The binder covers a mostly greasy strip on the target's surface, where the edge of a β-strand lies beside a helix. Acidic side chains flank the strip on one side, and a loop near the end of the chain closes over the other. The target is RNA exonuclease 4-like from the sea squirt Ciona intestinalis, possibly one domain of it, and the binder is a nanobody, which reaches out with three loops called CDRs. Every structure and every verdict on binding here is computed; none is a laboratory measurement.

The target sequence: MVYALDCEMVECLYSINSLARCSVVDYWGSVVLDLYVKQTSEVTDYRTKYSGIQPKHVMSDESISFKQAQSQVLNLLKNKIVIGHSLFFDTRALKINLPTEQTVDISKLSLVMEKMNNLGYRTEHTFSLKKLARHLLNRKIQTHTHCSVEDATATMDIFKSVSDSWFTENQPLFKDYLSGAYFDDRYWPPHVDNNP
The starting nanobody: QVQLVESGGGLVQAGGSLRLSCAASRRDAIIYAMAWFRQAPGKEREFVAKIYLIVDFTTYGDSVKGRFTISRDKGKNTVYLQMDSLKPEDTAVYYCAAGARVRGSGYYDYYTYWGQGTQVTVSS

Modelled complex:
Amino acid sequence: MVYALDCEMVECLYSINSLARCSVVDYWGSVVLDLYVKQTSEVTDYRTKYSGIQPKHVMSDESISFKQAQSQVLNLLKNKIVIGHSLFFDTRALKINLPTEQTVDISKLSLVMEKMNNLGYRTEHTFSLKKLARHLLNRKIQTHTHCSVEDATATMDIFKSVSDSWFTENQPLFKDYLSGAYFDDRYWPPHVDNNP
Amino acid sequence: QVQLVESGGGLVQAGGSLRLSCAASRRDAIIYAMAWFRQAPGKEREFVAKIYLIVDFTTYGDSVKGRFTISRDKGKNTVYLQMDSLKPEDTAVYYCAAGARVRGSGYYDYYTYWGQGTQVTVSS
């Protein structure tokens, strides 16, 4: 089973990157979790232009404690393939550690880089999720602020654009994770919808 | 389009129980979460309970935690709110809401569909 993970962070008095939202999307594009996280110290910068987080999101009764969010995400991701873009920042904000053989970071995935290079785009570091979505999916994301549901969805769809090749190249390493229900019972979509 | 229909509201004495139901009329949209909200006269709408449908994760507002239980019928598009140990402060119109992703709409956040509401009145 394969999940895409994306998080949004705010700055608090005692934490530069405090987890404020965590979203998980499955291979079929369904939202599995979309959690807003209560902050335990004063928020000094919501970073709303990038995070999309406003005071109402983390002060609402709907928001949950960090411990609840971390526990739910860890339990969900156990023994799953986890897709992300610059995934280290998300796992750091969640204060979790995922084994390398469990993770796919599309910001570092050579298959994704090769597709961008073949289109004439090059970089010395990584392509942003916005650029990857624009050029590989013909999708505009983050048009005003970031949304972790939108971003996790785009992350999954970018992975799906290379997933056949990725499976072929990585089957020995990930076989036990990939022999589950999703890949045995499902066809690959012929194209990715640019407006899911 | 999803339509949500609440039922089970009514008048009950303090300390009593009620069970609310919310039925979704269609499954054209991918519903990933369902929730209950309530609004008393002159007050802002208040979160009551939420359930994530794929993993059955439930959360509750602080004022109802331990007294209310949200659940669902996996065989039907129906969510329930079991309300026990009711207090006069629980008097409100209760609304069902669904978080859904309508293909092609671009919505990735919050509740897209709302029910009409059902009145719950708790007398002392």

Both chains are numbered sequentially from the first residue shown. On the target, the greasy strip is Val31, Val32, Leu33 and Leu35, with Ile64 and Gln72 alongside. Asp61 and Glu62 supply the acidic flank, and the closing loop runs from about Asp185 to Pro196. In the starting model, the binder's CDR2 lies along the strip, while CDR3 reaches toward Gly29, Val149 and Glu62.

The first candidate carries p.Ile54Thr/p.Arg101Val. Ile54, in CDR2, rests on the target's Val32, and Arg101, in CDR3, uses its side chain to hydrogen-bond the backbone of Gly29. The pair is predicted to weaken binding, so the start remains the best design so far. Thr54 keeps Val32 and adds a hydrogen bond to its backbone, but Val101 only rests on Val31. A likely reason is that valine's side chain cannot hydrogen-bond as arginine's does.

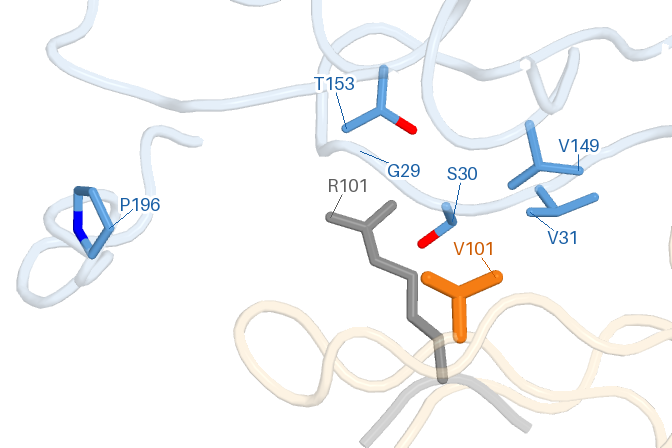
Close-up of p.Arg101Val, with the old side chain in gray, the new one in orange and target residues including Gly29, Val31 and Thr153 in blue. Throughout, dashed lines are the polar contacts of just the one model drawn; the description keeps to bonds found in a majority of the models.

Next comes p.Tyr32Ser/p.Phe57Leu/p.Asp109Gln. Tyr32 (CDR1) covers the target's Val31, Phe57 (CDR2) nestles among Leu33, Leu35, Ile64 and Gln72, and Asp109 (CDR3) hydrogen-bonds Tyr36. The calculation strongly disfavors this candidate, and the best design so far stands. The model finds no dependable placement for it, so there are no new contacts to read. Serine and leucine both lack an aromatic ring, which may leave the greasy strip less well covered.

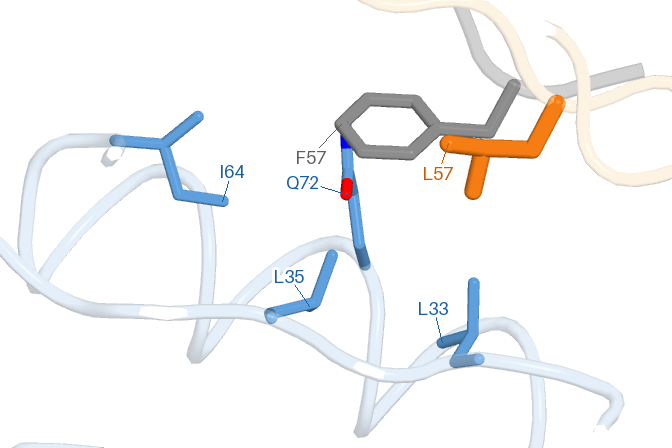
Close-up of p.Phe57Leu beside the target's Leu33, Leu35, Ile64 and Gln72.

Another candidate combines p.Arg101Pro/p.Asp109Glu/p.Tyr111Met, all in CDR3. Arg101 holds Gly29's backbone, Asp109 bonds to Tyr36, and Tyr111 both hydrogen-bonds and packs against the target's Glu62. Together the swaps are expected to hurt, and none is kept. Pro101 leans on Val31, while Glu109 and Met111 lose steady contact with the target. Leu53 and Asn77 of the binder do reach Trp188 in a shifted pose, but this probably doesn't replace the lost polar links.

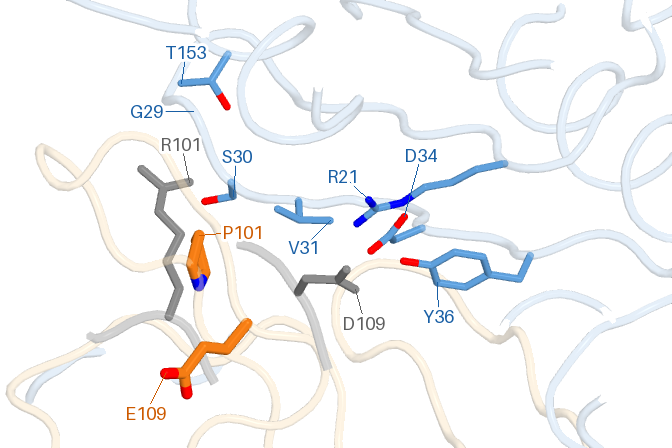
Close-up of p.Arg101Pro and p.Asp109Glu near the target's Gly29, Val31, Asp34 and Tyr36.

With p.Tyr108Trp/p.Tyr111Trp, two CDR3 tyrosines change. Tyr108 packs on Cys147, Val149 and Glu150 and hydrogen-bonds the backbone of Pro196; Tyr111 grips Glu62. The candidate is predicted to bind more weakly, leaving the best design so far unchanged. Trp108 covers Val149, Glu150, Thr153 and Pro196 without the hydrogen bond, and Trp111 keeps its bond to Glu62 but not the packing. Perhaps the larger rings don't make up for the lost tyrosine contacts.

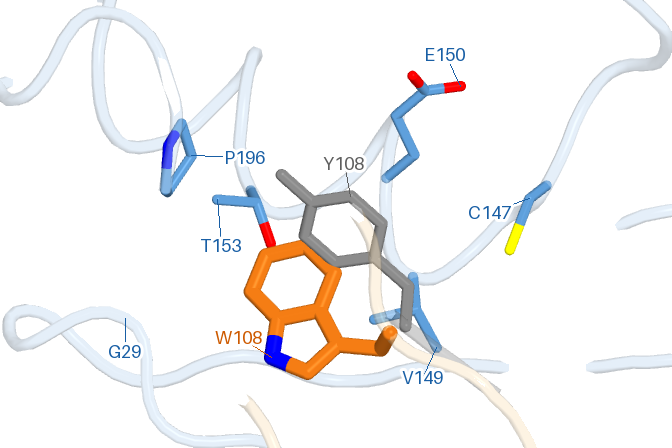
Close-up of p.Tyr108Trp near the target's Val149, Glu150, Thr153 and Pro196.

The candidate p.Tyr52Phe/p.Tyr108Ala/p.Tyr111Phe removes three tyrosine hydroxyls. Tyr52, in CDR2, packs on Leu33, Asp34 and Leu35 and bonds to Asp34's backbone; Tyr108 and Tyr111 have the roles just described. This combination is predicted to diminish binding severely, and it is dropped. No reliable pose emerges. Alanine also strips the ring from position 108, so a loss of both packing and hydrogen bonds is a plausible cause, though the three swaps can't be separated.

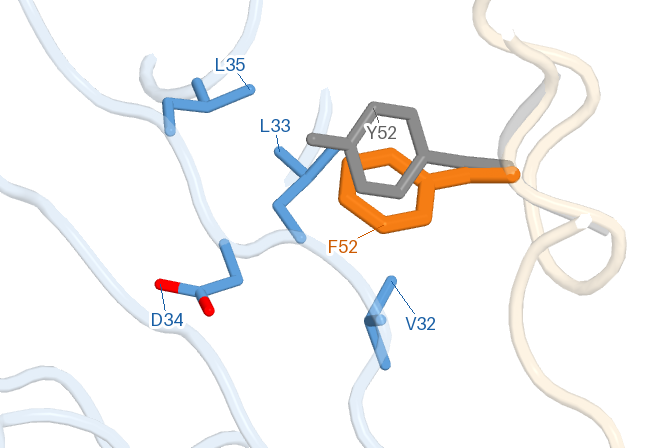
Close-up of p.Tyr52Phe, laid onto the earlier design's pose, by the target's Val32, Leu33, Asp34 and Leu35.

Position 52 changes again in p.Tyr52Trp/p.Tyr110Ser. Tyr52 touches Leu33, Asp34 and Leu35 as before, and Tyr110, in CDR3, packs on the target's Tyr36. The pair is predicted to strengthen binding, and both swaps carry forward into a new best design so far. Trp52 rests on Leu33 and Leu35 but gives up Asp34, while Ser110 has no steady contact. Tryptophan's broad aromatic face may suit the two leucines, yet the contact list, shorter than before, doesn't fully explain the gain.

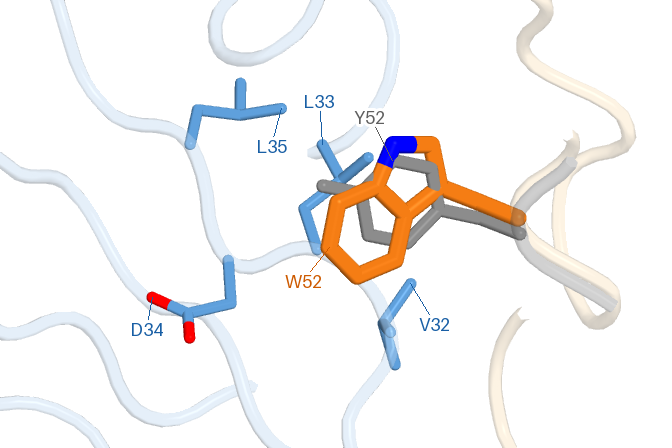
Close-up of p.Tyr52Trp over the target's Val32, Leu33, Asp34 and Leu35.

Now consider p.Thr59Trp/p.Tyr107Asn. Thr59, at the end of CDR2, only grazes Ile64, and Tyr107, in CDR3, has no steady target contact. The candidate is disfavored by the calculation, so neither swap is kept. That is surprising on contacts alone: Trp59 packs on Glu62, Ile64 and Gln68 and hydrogen-bonds the backbones of Asp61 and Glu62, while Asn107 stays free of the target. The pose shifts, but the contacts don't say why the prediction falls.

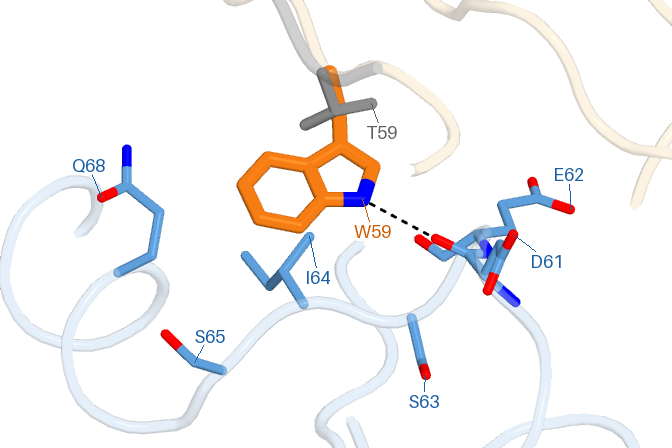
Close-up of p.Thr59Trp near the target's Asp61, Glu62, Ile64 and Gln68.

A further candidate has p.Val55Ile/p.Arg101Tyr/p.Gly104Lys. Val55 (CDR2) packs on Leu33, Arg101 holds Gly29's backbone, and Gly104 (CDR3) has no steady contact. It is predicted to bind much more weakly, and the best design so far stays put. Ile55 still covers Leu33 and Lys104 touches nothing consistently, but Tyr101 merely skims Gly29. The missing arginine hydrogen bond is one likely contributor.

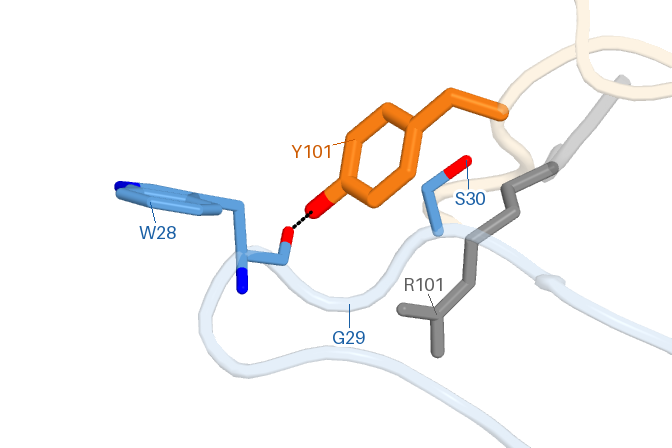
Close-up of p.Arg101Tyr near the target's Trp28, Gly29 and Ser30, with the old binder laid onto the new pose.

The same swap at 101 returns in p.Arg101Tyr/p.Tyr111Arg. Arg101 again bonds to Gly29's backbone, and Tyr111 packs on and hydrogen-bonds Glu62. Binding is predicted to weaken greatly, and neither swap is adopted. The model can't place this candidate with confidence. Arg111 could in principle attract the acidic Glu62, so charge alone doesn't account for the result; the loss of arginine at 101 may matter more.

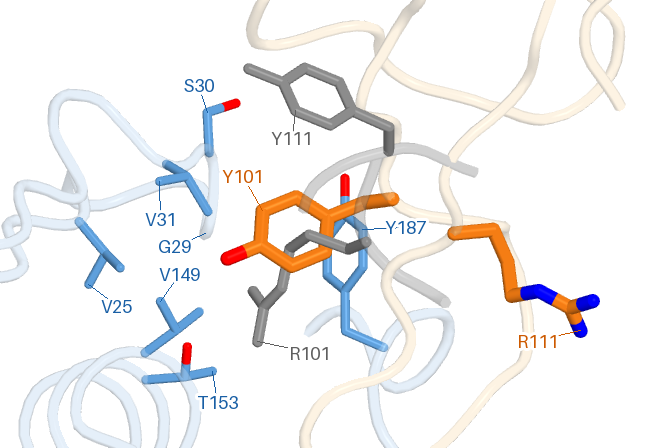
Close-up of p.Arg101Tyr and p.Tyr111Arg, laid onto the earlier design's pose, with the target's Gly29, Val31, Val149 and Thr153.

In p.Tyr32Lys/p.Lys50Asn, Tyr32 starts out on Val31, and Lys50, in CDR2, forms a salt bridge with the target's Glu62. The calculation disfavors the pair by a wide margin, so both original residues remain. Again there is no trustworthy pose to inspect. Asparagine carries no charge to pair with Glu62, which probably contributes, although the change at 32 arrives with it.

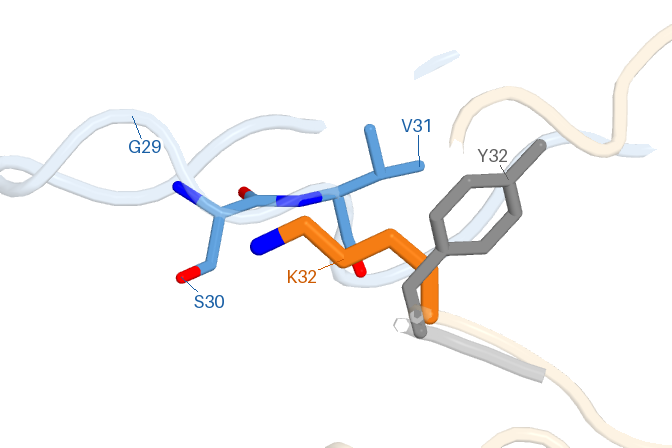
Close-up of p.Tyr32Lys, laid onto the earlier design's pose, near the target's Gly29, Ser30 and Val31.

Two CDR2 neighbors change in p.Ile54Val/p.Val55Met. Ile54 rests on Val32 and Val55 on Leu33. This candidate is expected to hurt, and the best design so far doesn't change. Val54 still meets Val32, and Met55 even extends from Leu33 to Gln72 and Leu76. Since contacts are kept or gained while the pose shifts, they offer no clear reason for the decline.

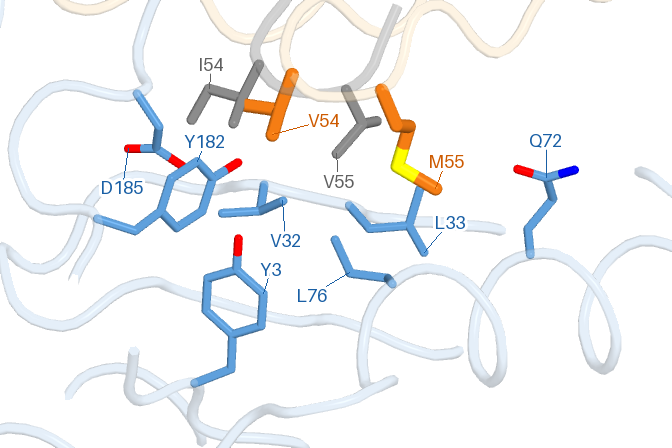
Close-up of p.Ile54Val and p.Val55Met near the target's Val32, Leu33, Gln72 and Leu76.

The candidate p.Phe57Met/p.Tyr108Gln/p.Tyr111Ala touches three aromatic positions. Phe57 sits among Leu33, Leu35, Ile64 and Gln72; Tyr108 now packs on Asp34, Cys147 and Val149; Tyr111 holds Glu62. The trio is predicted to diminish binding sharply and is set aside. The complex has no settled pose. All three replacements lack an aromatic ring, so reduced packing is a reasonable inference, shared among them.

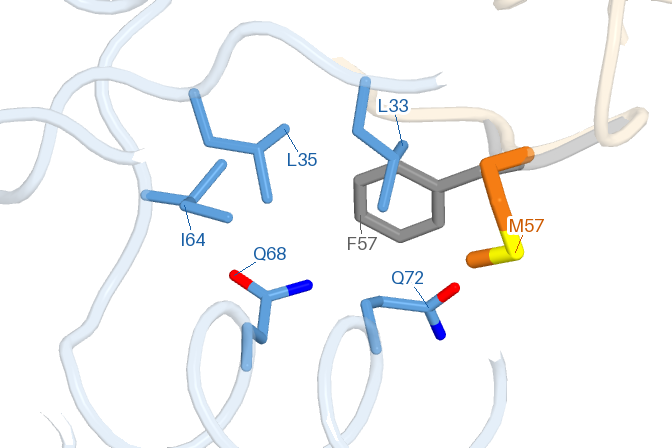
Close-up of p.Phe57Met, laid onto the earlier design's pose, near the target's Leu33, Leu35, Ile64 and Gln72.

With p.Thr59Ile/p.Gly106Asn/p.Thr112Ser, Thr59 starts by grazing Ile64, Gly106 (CDR3) brushes Glu150, and Thr112 (CDR3) has no steady contact. The candidate is predicted to bind more tightly, and all three swaps join the best design so far. Ile59 packs on Glu62, Asn106 packs on and hydrogen-bonds Arg139, and Ser112 remains uninvolved. Asparagine offers a polar side chain where glycine has none, which may help, but the swaps aren't tested apart.

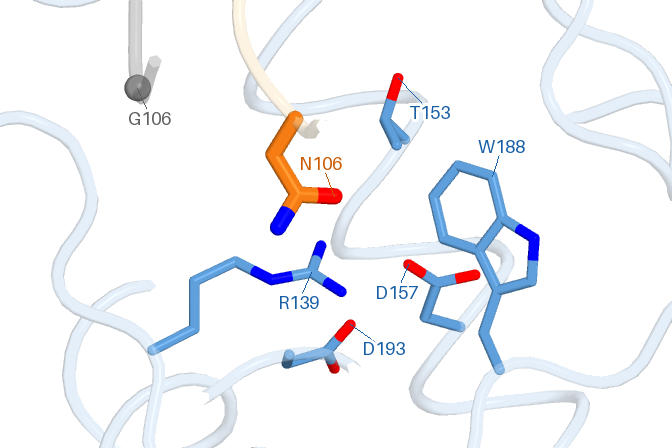
Close-up of p.Gly106Asn near the target's Arg139, Thr153 and Asp157, with the old binder laid onto the new pose.

From there, p.Ile54Gln/p.Ile59Thr/p.Ser110Leu puts threonine back at 59. Ile54 rests on Val32, Ile59 on Glu62, and Ser110 grazes Asp34. Together these swaps are predicted to boost binding, and all are carried forward. Gln54 keeps Val32 and gains a hydrogen bond to Asp26; Thr59 returns to skimming Ile64, and Leu110 has no steady contact. Elsewhere, Ile30 meets Val192 and Lys50 pairs with Glu62. Glutamine's polar end, near the acidic Asp26, is a plausible source of part of the gain.

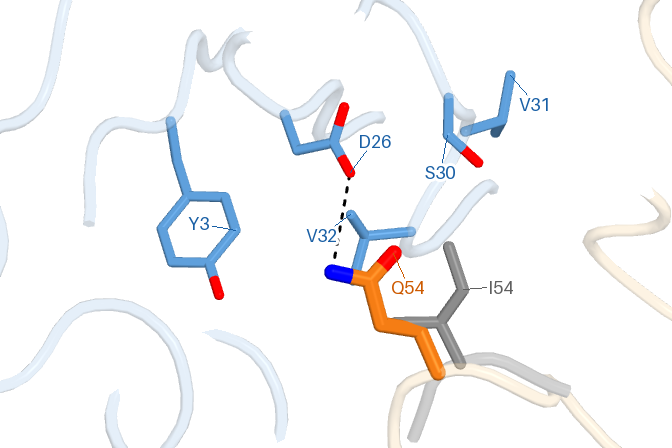
Close-up of p.Ile54Gln near the target's Asp26, Val31 and Val32.

Another candidate brings p.Asp28Thr/p.Tyr32Lys/p.Tyr108Asn. Asp28 (CDR1) skims Trp188, Tyr32 covers Val31, and Tyr108 packs on Val31, Asp34 and Val149 while hydrogen-bonding Asp34. It is predicted to weaken binding substantially, and none of it is kept. Thr28 makes no steady contact, Lys32 packs on Ser30 and Val31, and Asn108 hydrogen-bonds Arg21. Ile30 also loses Val192. Asparagine is smaller and has no ring, so it likely can't replace the packing of Tyr108.

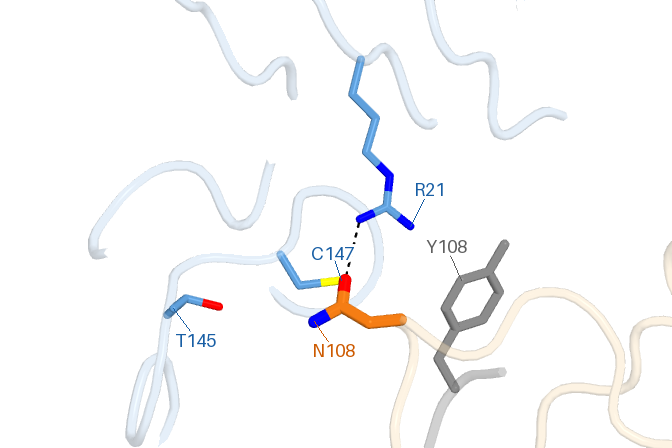
Close-up of p.Tyr108Asn near the target's Arg21, Thr145 and Cys147, with the old binder laid onto the new pose.

Next is p.Phe57Leu/p.Asn106Tyr/p.Tyr108Leu. Phe57 fills its place by Leu33, Leu35, Ile64 and Gln72; Asn106 packs on Arg139 and hydrogen-bonds Arg186 and Tyr187; Tyr108 keeps its contacts with Val31, Asp34 and Val149. The calculation firmly disfavors the set, and the best design so far holds. Its pose is too uncertain to interpret. Leucine at 108 can't make tyrosine's side-chain hydrogen bond, a probable but not isolated cost.

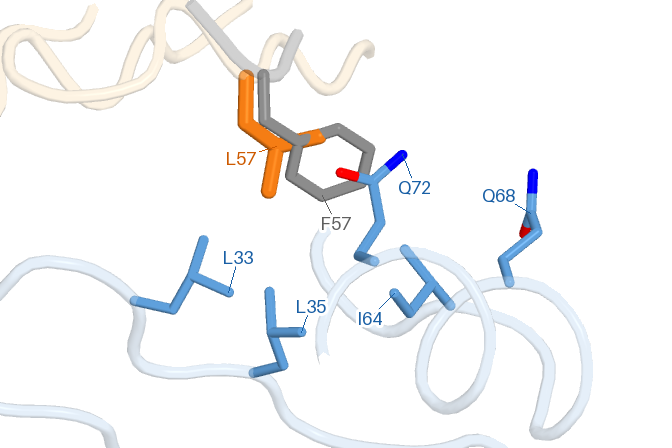
Close-up of p.Phe57Leu near the target's Leu33, Leu35, Ile64 and Gln72.

The candidate p.Arg26Tyr/p.Tyr32Phe/p.Arg101Met changes two CDR1 residues and one in CDR3. Arg26 skims Trp188 and the tail near Pro196, Tyr32 packs on Val31, and Arg101 hydrogen-bonds both Gly29's backbone and Thr153. Binding is predicted to weaken, so the swaps are not retained. Tyr26 gains contacts from Asp193 to Asn195, and Phe32 keeps Val31. Met101 packs on Gly29, Ser30, Arg186 and Trp188, but its side chain can't replace arginine's hydrogen bonds, a likely part of the loss.

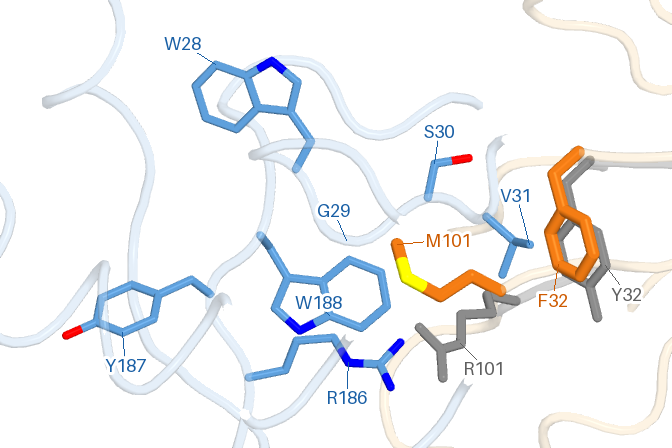
Close-up of p.Tyr32Phe and p.Arg101Met near the target's Gly29, Val31, Arg186 and Trp188.

Finally, p.Phe57Arg/p.Asn106Asp/p.Tyr111Trp alters Phe57 in its greasy setting, Asn106 beside Arg139, Arg186 and Tyr187, and Tyr111 at Glu62. This candidate is predicted to bind far more weakly and is rejected. The model gives no dependable pose. A charged arginine is probably a poor fit among Leu33, Leu35 and Ile64, though the other two swaps may share the blame.

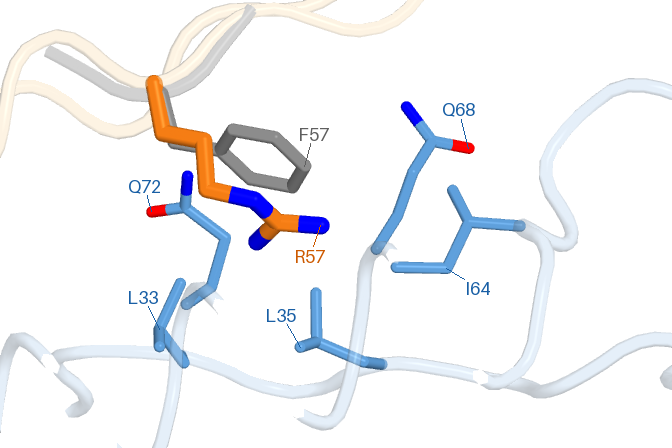
Close-up of p.Phe57Arg, laid onto the earlier design's pose, near the target's Leu33, Leu35, Ile64 and Gln72.

The overall best is therefore the design that gained p.Ile54Gln and its companions. Relative to the start it carries p.Tyr52Trp/p.Ile54Gln/p.Gly106Asn/p.Tyr110Leu/p.Thr112Ser, and it is predicted to bind far more tightly.

The final nanobody: QVQLVESGGGLVQAGGSLRLSCAASRRDAIIYAMAWFRQAPGKEREFVAKIWLQVDFTTYGDSVKGRFTISRDKGKNTVYLQMDSLKPEDTAVYYCAAGARVRGSNYYDLYSYWGQGTQVTVSS

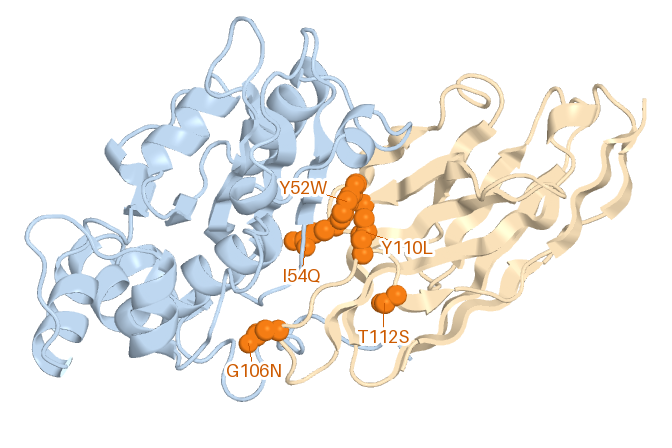
The whole final complex, with the target in pale blue, the binder in pale orange and the side chains that differ from the start as orange spheres.

What this target wants, according to the predictions, is an aromatic and greasy CDR2 framed by well-placed polar groups. Over Leu33 and Leu35, the favored residues are tryptophan at 52 and phenylalanine at 57. Leucine, methionine and arginine at 57 all appear in disfavored candidates, always with other swaps. Position 54 does best with a side chain that covers Val32 and also reaches Asp26, as glutamine does. Position 55 needs a small greasy residue on Leu33, and the larger ones tried bring no predicted gain.

Around that core, the predictions favor keeping Lys50 opposite Glu62, Tyr32 on Val31, and Arg101 at Gly29. Valine, proline, tyrosine and methionine at 101 all come with predicted losses, and all lose arginine's hydrogen bond to that backbone. Tyrosine is also the safest choice at 108 and 111, where a ring and a hydroxyl work together against Asp34 and Glu62; no replacement tried there is favored, though none is tested alone. Asparagine at 106 suits the polar patch of Arg139, Arg186 and Tyr187. Position 59 is less clear, since both isoleucine and the return to threonine occur in favored combinations. The main things to avoid are losing aromatic rings over the greasy strip, placing a charge at 57, and trading away Arg101 or Lys50. Extra contacts alone are no guarantee, as tryptophan at 59 and methionine at 55 show.